# Reading an Interface One Change at a Time: A Nanobody Against AllR

One arginine dominates this site. It sits in a loop of the target, its positive charge exposed, and in the starting model three acidic side chains from the binder gather around it. The target is the HTH-type transcriptional repressor AllR from Alteromonadales (the sequence may be a single domain), and the binder is a nanobody. Every structure and every outcome described here is a calculation, not a laboratory measurement.

Target sequence: MTNPLKRIQSVERAFSLLEAIAQLGGSARLNQLVEYCELNKTTAHGLLNTLVNLGYAERSETHYTLGARLTTLSEPINFQHQQIRVRFQSI

Starting nanobody: EVKLVESGGGLVQPGGSLRLSCAASGSIFSLDLMGWYRQTPGKQRDLVADILTDGNTNYGDSVKGRFTISRDNTKNTVYLQMNSLKPEDTAVYYCYGEDENDNDYWGQGTQVTVSS

Backbone model:
């Protein structure tokens, strides 16, 4: 079988881990993320540590949470929504 | 019941070294993640380092390059070699273990004090 699009697994897995944290209520333990994403524990551990070093995830004791850098990343998206909201409120 | 017993804490001068040990008793071999956390009064416990059974490690930013975690899987024991100690490293250090069923285990803690 040929795959016309090359998919880079580590990118998919890193984003799956971020999405899993959100789906599990914004805070999750390593084993929860391993089970939810169906990843090898060593792979999840390494990717999560990379995500923490990049600021896209954070550690709180034994839990991983979403990192503040995600807020910064999403700001351009919020710009369009802000324009619509201001218009409707007729300030 | 699984019990974690820390040893090796104490008082040391800045620039000195300590080695912490933590032995798991009552455990069979299900502690696939082991590590160390530390806590100062009024703060949550911070990750110092952790290590998987395959030797994959992670370190907190403030200790990278100075601390080394290792484990002996045959003794269910985890070690923390702490070099170039600073007053900021003063804390209670807790051994941590986690099994594959998402149960966690904490030691009673050992005091490390870095002061002249």
């Amino acid at each position: 079988m040929t795959n016309p699009l090359k998919r880079i697994q580590s990118v998919e897995r890193a984003f799956s881990l971020l999405e899993a944290i959100a789906q599990l209520g914004g805070s999750a333990r390593l084993n929860q993320l391993v089970e939810y994403c169906e990843l090898n524990k060593t792979t999840a551990h390494g990717l999560l540590n990379t995500l923490v070093n990049l600021g896209y995830a954070e550690r709180s004791e034994t839990h991983y949470t979403l990192g503040a850098r995600l807020t910064t990343l999403s700001e351009p998206i919020n710009f369009q929504h802000q324009q619509i909201r201001v218009r409707f409120q007729s300030i | 019941e699984v019990k974690l017993v820390e040893s090796g804490g104490g008082l040391v001068q800045p620039g000195g070294s300590l080695r912490l040990s933590c032995a798991a008793s009552g455990s069979i071999f299900s502690l696939d993640l082991m590590g160390w956390y530390r806590q100062t009064p009024g703060k949550q416990r911070d990750l110092v380092a952790d290590i998987l059974t395959d030797g994959n490690t992670n370190y907190g930013d403030s200790v990278k390059g100075r601390f080394t975690i290792s484990r002996d899987n045959t003794k269910n024991t985890v070690y923390l070699q702490m070099n170039s100690l600073k007053p900021e490293d003063t804390a209670v250090y807790y051994c941590y273990g986690e099994d594959e069923n998402d149960n966690d285990y904490w030691g009673q803690g050992t005091q490390v004090t870095v002061s002249s």

Residues are numbered sequentially along each chain as shown, not by an antibody scheme.

The arginine is the target's Arg29. In the starting model, the binder's Glu98, Asp102 and Asp104, all in CDR3, form salt bridges with it. A second cluster lies on the target's helices, where CDR2 meets Thr42, His45 and Asn49. There the binder's Asp50 hydrogen-bonds to His45 and also pairs with the target's Arg59. At the edge, the binder's framework residue Arg45 pairs with the target's Glu61. Each round below changes the best design so far, called the template.

## 1. Position 102 in CDR3

The change is p.Asp102Glu. It is predicted to weaken binding greatly, so the template stays as it was. Asp102 begins in a salt bridge with the target's Arg29 and also rests against Asn31. Glu102 keeps only the contact with Asn31, and its charge now lies near the target's Glu35, another acid. The likely reason is length: glutamate carries the same charge on a longer side chain, which here ends up near the wrong partner.

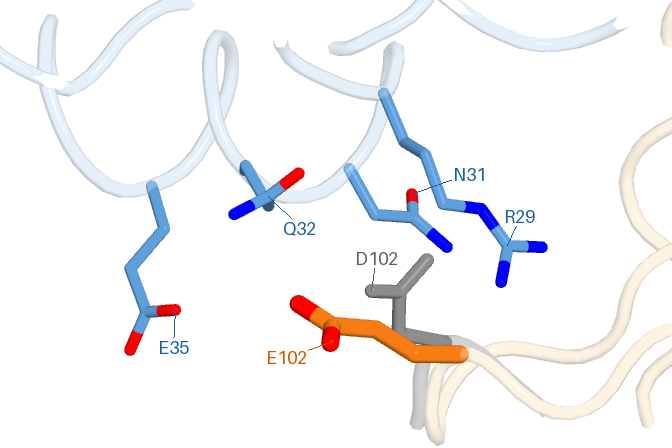
Binder position 102 with p.Asp102Glu, old side chain in gray and new one in orange, near the target's Arg29, Asn31, Gln32 and Glu35 in blue. These views use one predicted model apiece and draw its polar contacts as dashes; the discussion ignores those that don't recur across predictions.

## 2. Position 56 in CDR2

The change is p.Asn56His. This variant ranks better and becomes the new template. Asn56 touches the target's Thr42 and hydrogen-bonds to His45. His56 still lies against Thr42, but the hydrogen bond is absent from the model. The contacts therefore don't explain the predicted gain. Histidine's larger, aromatic ring may simply suit this spot.

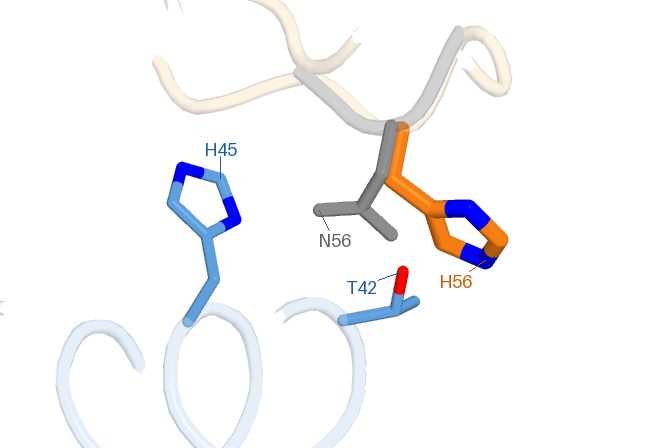
Binder position 56 with p.Asn56His, near the target's Thr42 and His45.

## 3. Positions 32, 54 and 98

The changes are p.Asp32Ser + p.Asp54Asn + p.Glu98Arg. Together they score far below the template, which is kept. Asp32 in CDR1 had a salt bridge with the target's Lys41, while Ser32 only grazes that lysine. Asn54 preserves the hydrogen bond to Thr42. Glu98 had bonded to Arg29, Lys41 and Asn31; Arg98 instead sits near Arg29 with the same charge, though its side chain hydrogen-bonds to the backbone of Thr62. New contacts from His56 and Asn58 to His45 don't make up for this. Lost charge pairing is a plausible cause, but the three changes can't be separated.

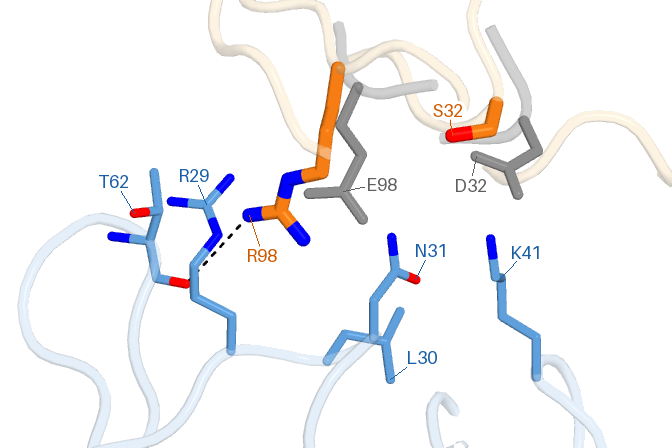
Binder positions 98 and 32 with p.Glu98Arg and p.Asp32Ser, near the target's Arg29, Leu30, Asn31, Lys41 and Thr62.

## 4. Positions 57, 96 and 101

The changes are p.Thr57Asp + p.Tyr96Gln + p.Asn101Lys. The trio is predicted to strengthen binding, and all three are carried forward. Tyr96 had hydrogen-bonded to the target's Arg29 and leaned on Thr62; Gln96 keeps only the Thr62 contact. Position 57 lightly touches His45 before and after, and position 101 has no steady contact with the target either way. Meanwhile Glu98 loses its links to Asn31 and Lys41. On paper the interface has shrunk, so the contacts leave this gain unexplained, and no one change can be credited.

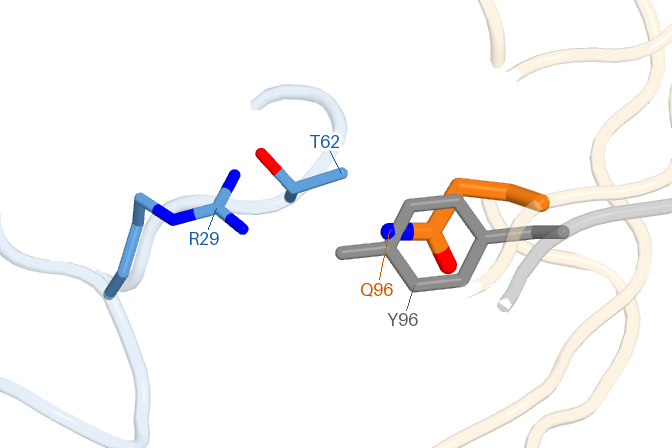
Binder position 96 with p.Tyr96Gln, near the target's Arg29 and Thr62.

## 5. Positions 33, 98 and 104

The changes are p.Leu33Phe + p.Glu98Gly + p.Asp104Asn. A large predicted loss follows, and the template stands. The variant gives no reliable model of the complex, so its new contacts can't be read. In the template, Leu33 lightly touches the target's Leu30 and His45, while Glu98 and Asp104 both form salt bridges with Arg29. Removing two negative charges that face an arginine is a reasonable suspect, though the bulkier Phe33 can't be ruled out.

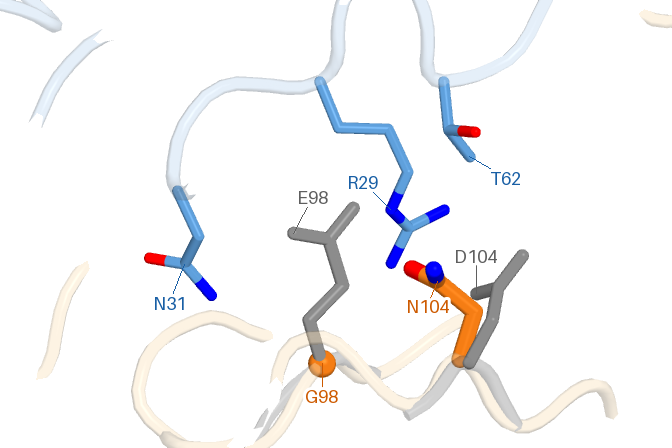
Binder positions 104 and 98 with p.Asp104Asn and p.Glu98Gly, laid onto the earlier design's pose, near the target's Arg29, Asn31 and Thr62.

## 6. Position 33 in CDR1

The change is p.Leu33Ile. Made alone, it ranks worse than the template and is dropped. Both side chains touch the target's Leu30 and His45 only lightly. The one recorded difference is elsewhere: Asp102 loses its hydrogen bond to Asn31. Isoleucine is as greasy as leucine but branches closer to the backbone, so a small shift in the neighboring loops may be involved.

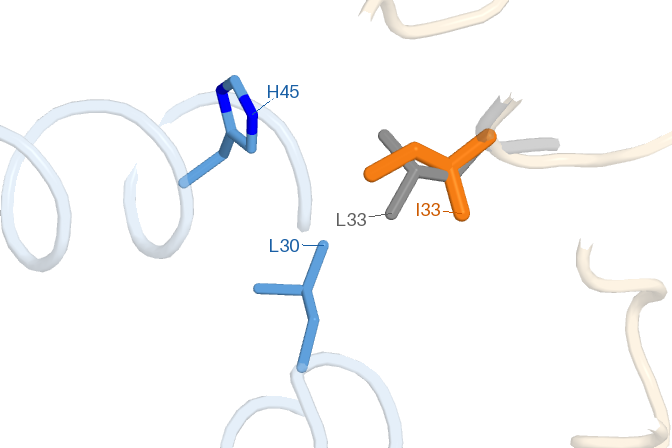
Binder position 33 with p.Leu33Ile, near the target's Leu30 and His45.

## 7. Position 58 in CDR2

The change is p.Asn58Val. It scores level with the template, which is left unchanged. Asn58 hydrogen-bonds to the target's Asn49 and rests against it. Val58 gives up that bond but contacts both His45 and Asn49, and His56 regains its own contacts with His45. Tyr37 loses its contact with Thr62. A polar bond seems to have been traded for nonpolar contact at little net cost.

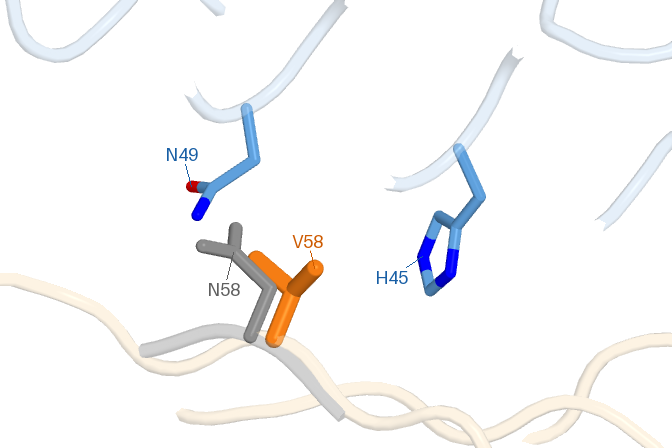
Binder position 58 with p.Asn58Val, near the target's His45 and Asn49.

## 8. Positions 33, 58 and 98

The changes are p.Leu33Ile + p.Asn58Val + p.Glu98Ser. This combination ranks better, and it becomes the template. Ile33 now sits firmly against the target's Leu30, Val58 covers His45 and Asn49, and Ser98 replaces a salt bridge to Arg29 with a hydrogen bond. Asp32 gains a hydrogen bond to Asn31, and His56 gains one to His45, while Gln44 loses its contacts with Ser60 and Glu61. Rounds 6 and 7 showed no gain from the first two changes alone, so the benefit may come from Ser98 or from the combination. No round separates the two.

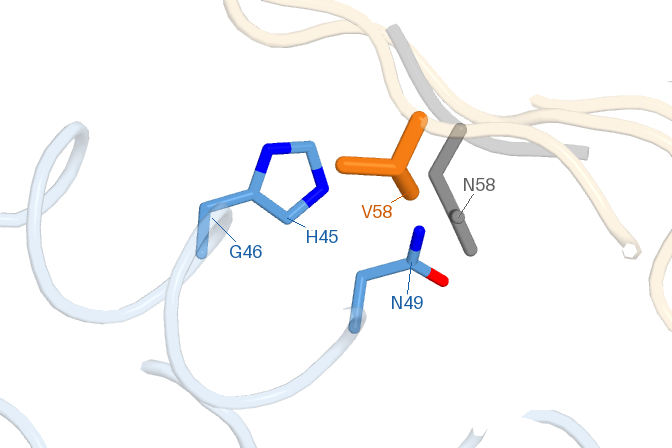
Binder position 58 with p.Asn58Val, near the target's His45, Gly46 and Asn49.

## 9. Position 59 in CDR2

The change is p.Tyr59Asp. The predicted outcome is essentially no change, and the template is retained. Tyr59 only skims the target's Asn49 and Asn53, and Asp59 skims Asn49 alone. Asp104 also loses its contact with Thr62. A side chain that contributes so little contact probably has little to lose.

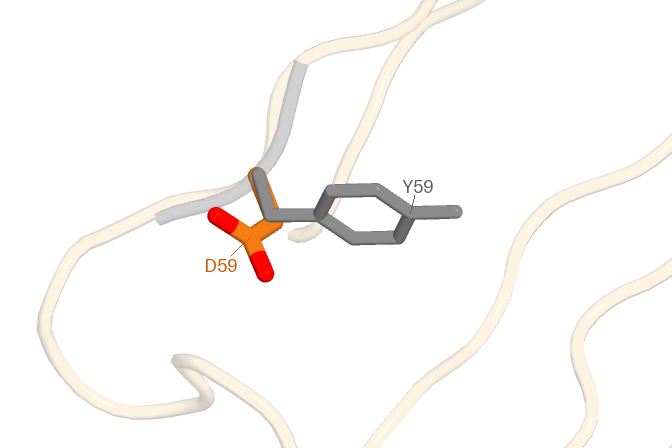
Binder position 59 with p.Tyr59Asp, where no target residue is close enough to be drawn.

## 10. Positions 56, 57 and 58

The changes are p.His56Asn + p.Asp57Thr + p.Val58Asn, which restore the starting residues at all three positions. The set ranks worse, so the template holds. Asn56 keeps the hydrogen bond to the target's His45 but no longer rests against it. Asn58 bonds to Asn49 and also gives up its contact with His45. Position 57 touches His45 lightly in both designs. Reduced cover over His45 may account for the predicted loss, though contacts made by Asp61, Asp102 and Asp104 shift too.

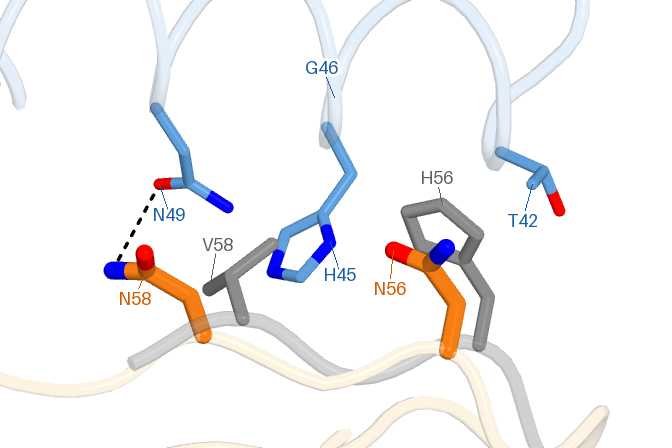
Binder positions 56 and 58 with p.His56Asn and p.Val58Asn, near the target's Thr42, His45, Gly46 and Asn49.

## 11. Position 56 again

The change is p.His56Leu. On its own it is predicted to weaken binding greatly, and it is not kept. Leu56 still lies against the target's Thr42 and His45, but the hydrogen bond to His45 is gone. Ile33, Asp61 and Asp104 each lose a contact as well. Leucine fills space but has no polar group to offer, which probably matters beside a histidine and a threonine.

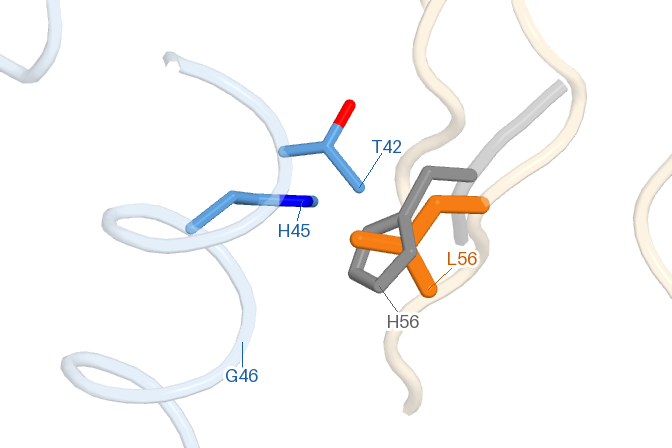
Binder position 56 with p.His56Leu, near the target's Thr42, His45 and Gly46.

## 12. Positions 31, 57 and 96

The changes are p.Leu31Phe + p.Asp57Thr + p.Gln96Tyr. As a group they score below the template, which remains in place. Tyr96 makes fuller contact with the target's Thr62 than Gln96 did, while Phe31 reaches nothing and Thr57 still only brushes His45. Elsewhere, Ser98 loses its hydrogen bond to Arg29 and Ile33 its contact with Leu30, although Gln44, Leu52 and Asp102 gain contacts. With gains and losses mixed, the contacts don't settle the cause.

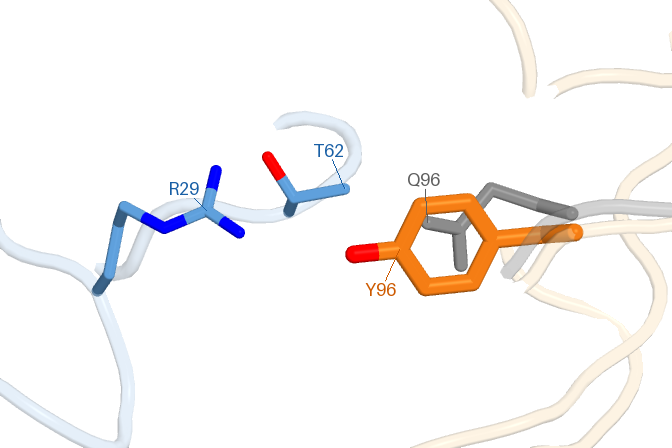
Binder position 96 with p.Gln96Tyr, near the target's Arg29 and Thr62.

## 13. Positions 54, 58 and 102

The changes are p.Asp54Glu + p.Val58Leu + p.Asp102Asn. The result is a large predicted loss, and the template stays. Glu54 keeps the hydrogen bond to the target's Thr42, and Leu58 keeps the contacts with His45 and Asn49. Asn102 still touches Arg29, but the salt bridge and the hydrogen bonds to Arg29 and Asn31 disappear. Asparagine carries no charge to pair with arginine, which makes position 102 the likeliest culprit, though not a proven one.

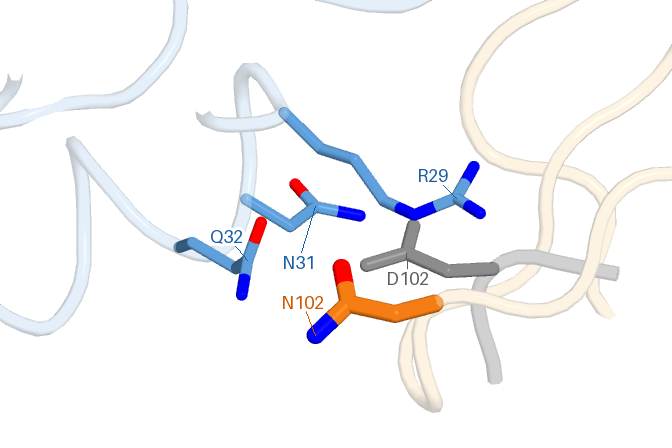
Binder position 102 with p.Asp102Asn, near the target's Arg29, Asn31 and Gln32.

## 14. Positions 50, 58 and 59

The changes are p.Asp50Leu + p.Val58Trp + p.Tyr59Phe. The variant ranks far worse and is set aside. It has no trustworthy bound model, so only the old contacts can be discussed. Asp50 hydrogen-bonds to the target's His45 and pairs with Arg59, and leucine can do neither. Trp58 is also much larger than valine, so the blame can't be assigned from this round.

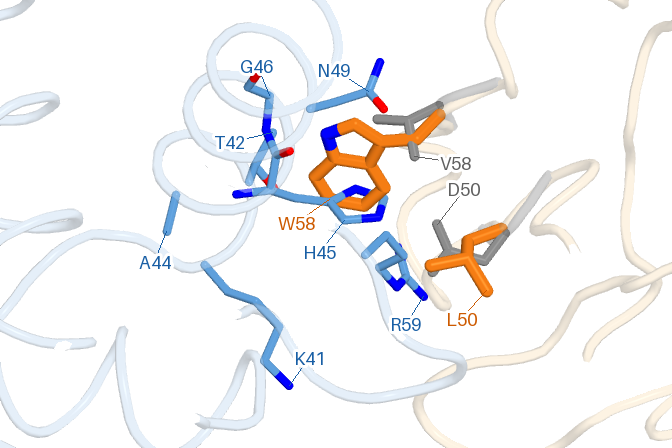
Binder positions 58 and 50 with p.Val58Trp and p.Asp50Leu, laid onto the earlier design's pose, near the target's Lys41, Thr42, Ala44, His45, Gly46, Asn49 and Arg59.

## 15. Position 50 alone

The change is p.Asp50Gly. This single change is predicted to weaken binding greatly, and the template is kept. Again no dependable model of the complex results. Glycine has no side chain, so both the bond to the target's His45 and the salt bridge to Arg59 must go. Here nothing else was altered, so the predicted loss belongs to position 50.

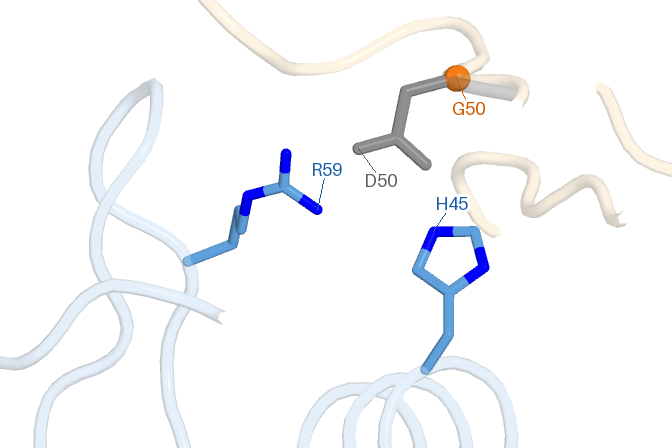
Binder position 50 with p.Asp50Gly, laid onto the earlier design's pose, near the target's His45 and Arg59.

## 16. Positions 33, 59 and 98

The changes are p.Ile33Thr + p.Tyr59Leu + p.Ser98His. Together they rank worse, and the template is unchanged. Thr33 has only a faint contact with the target's Leu30, and His98 grazes Arg29 and Asn31 without Ser98's hydrogen bond. Leu59 reaches nothing. Asp104 also loses its contacts with Thr62. Weaker nonpolar contact at Leu30 may contribute, but the changes came together.

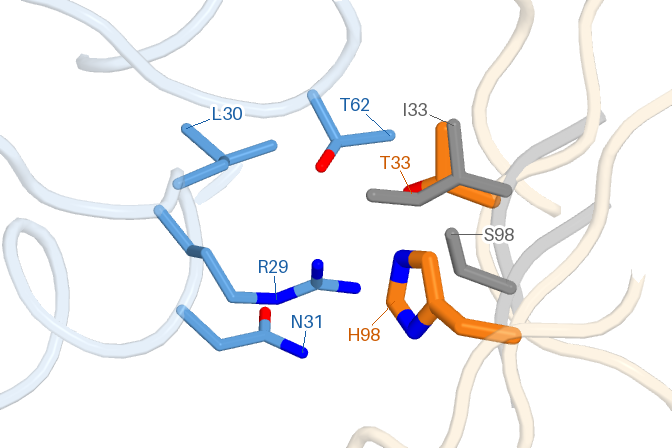
Binder positions 98 and 33 with p.Ser98His and p.Ile33Thr, near the target's Arg29, Leu30, Asn31 and Thr62.

## The best design

The template set in round 8 is the overall best, and it ranks far better than the starting design. It carries seven changes: p.Leu33Ile + p.Asn56His + p.Thr57Asp + p.Asn58Val + p.Tyr96Gln + p.Glu98Ser + p.Asn101Lys.

Final nanobody: EVKLVESGGGLVQPGGSLRLSCAASGSIFSLDIMGWYRQTPGKQRDLVADILTDGHDVYGDSVKGRFTISRDNTKNTVYLQMNSLKPEDTAVYYCQGSDEKDNDYWGQGTQVTVSS

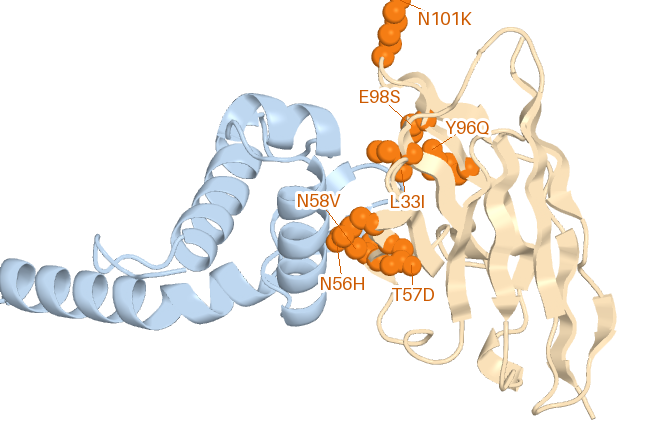
The whole final complex, target in pale blue and binder in pale orange, with side chains that differ from the start shown as orange spheres.

## What this target wants from a binder

The predictions favor short acids facing the target's basic residues. Asp50, which serves His45 and Arg59, is the clearest case: removing its side chain alone is costly. Asp102 is nearly as clear. Glutamate fails there by itself, and asparagine fails in company, so both charge and length seem to matter opposite Arg29. Asp32 and Asp104 look useful for Lys41 and Arg29, but they were changed only within losing groups.

Over Thr42 and His45, position 56 favors histidine. Asparagine scores lower, and leucine does much worse despite good contact. Next to it, position 58 accepts asparagine or valine about equally when tested alone.

Other preferences depend on context. Isoleucine at 33 loses alone but belongs to the best combination. At 98, serine and glutamate both appear in successful templates, while arginine, glycine and histidine appear only in losing groups. Position 59 tolerates aspartate. The framework contacts of Tyr37, Arg45, Leu47 and Trp106 were never tested.

The predictions advise against losing the acids at 50 and 102, lengthening the one at 102, or putting a purely greasy side chain at 56. Placing a positive charge near Arg29 also looks unwise, though that evidence comes from a mixed round.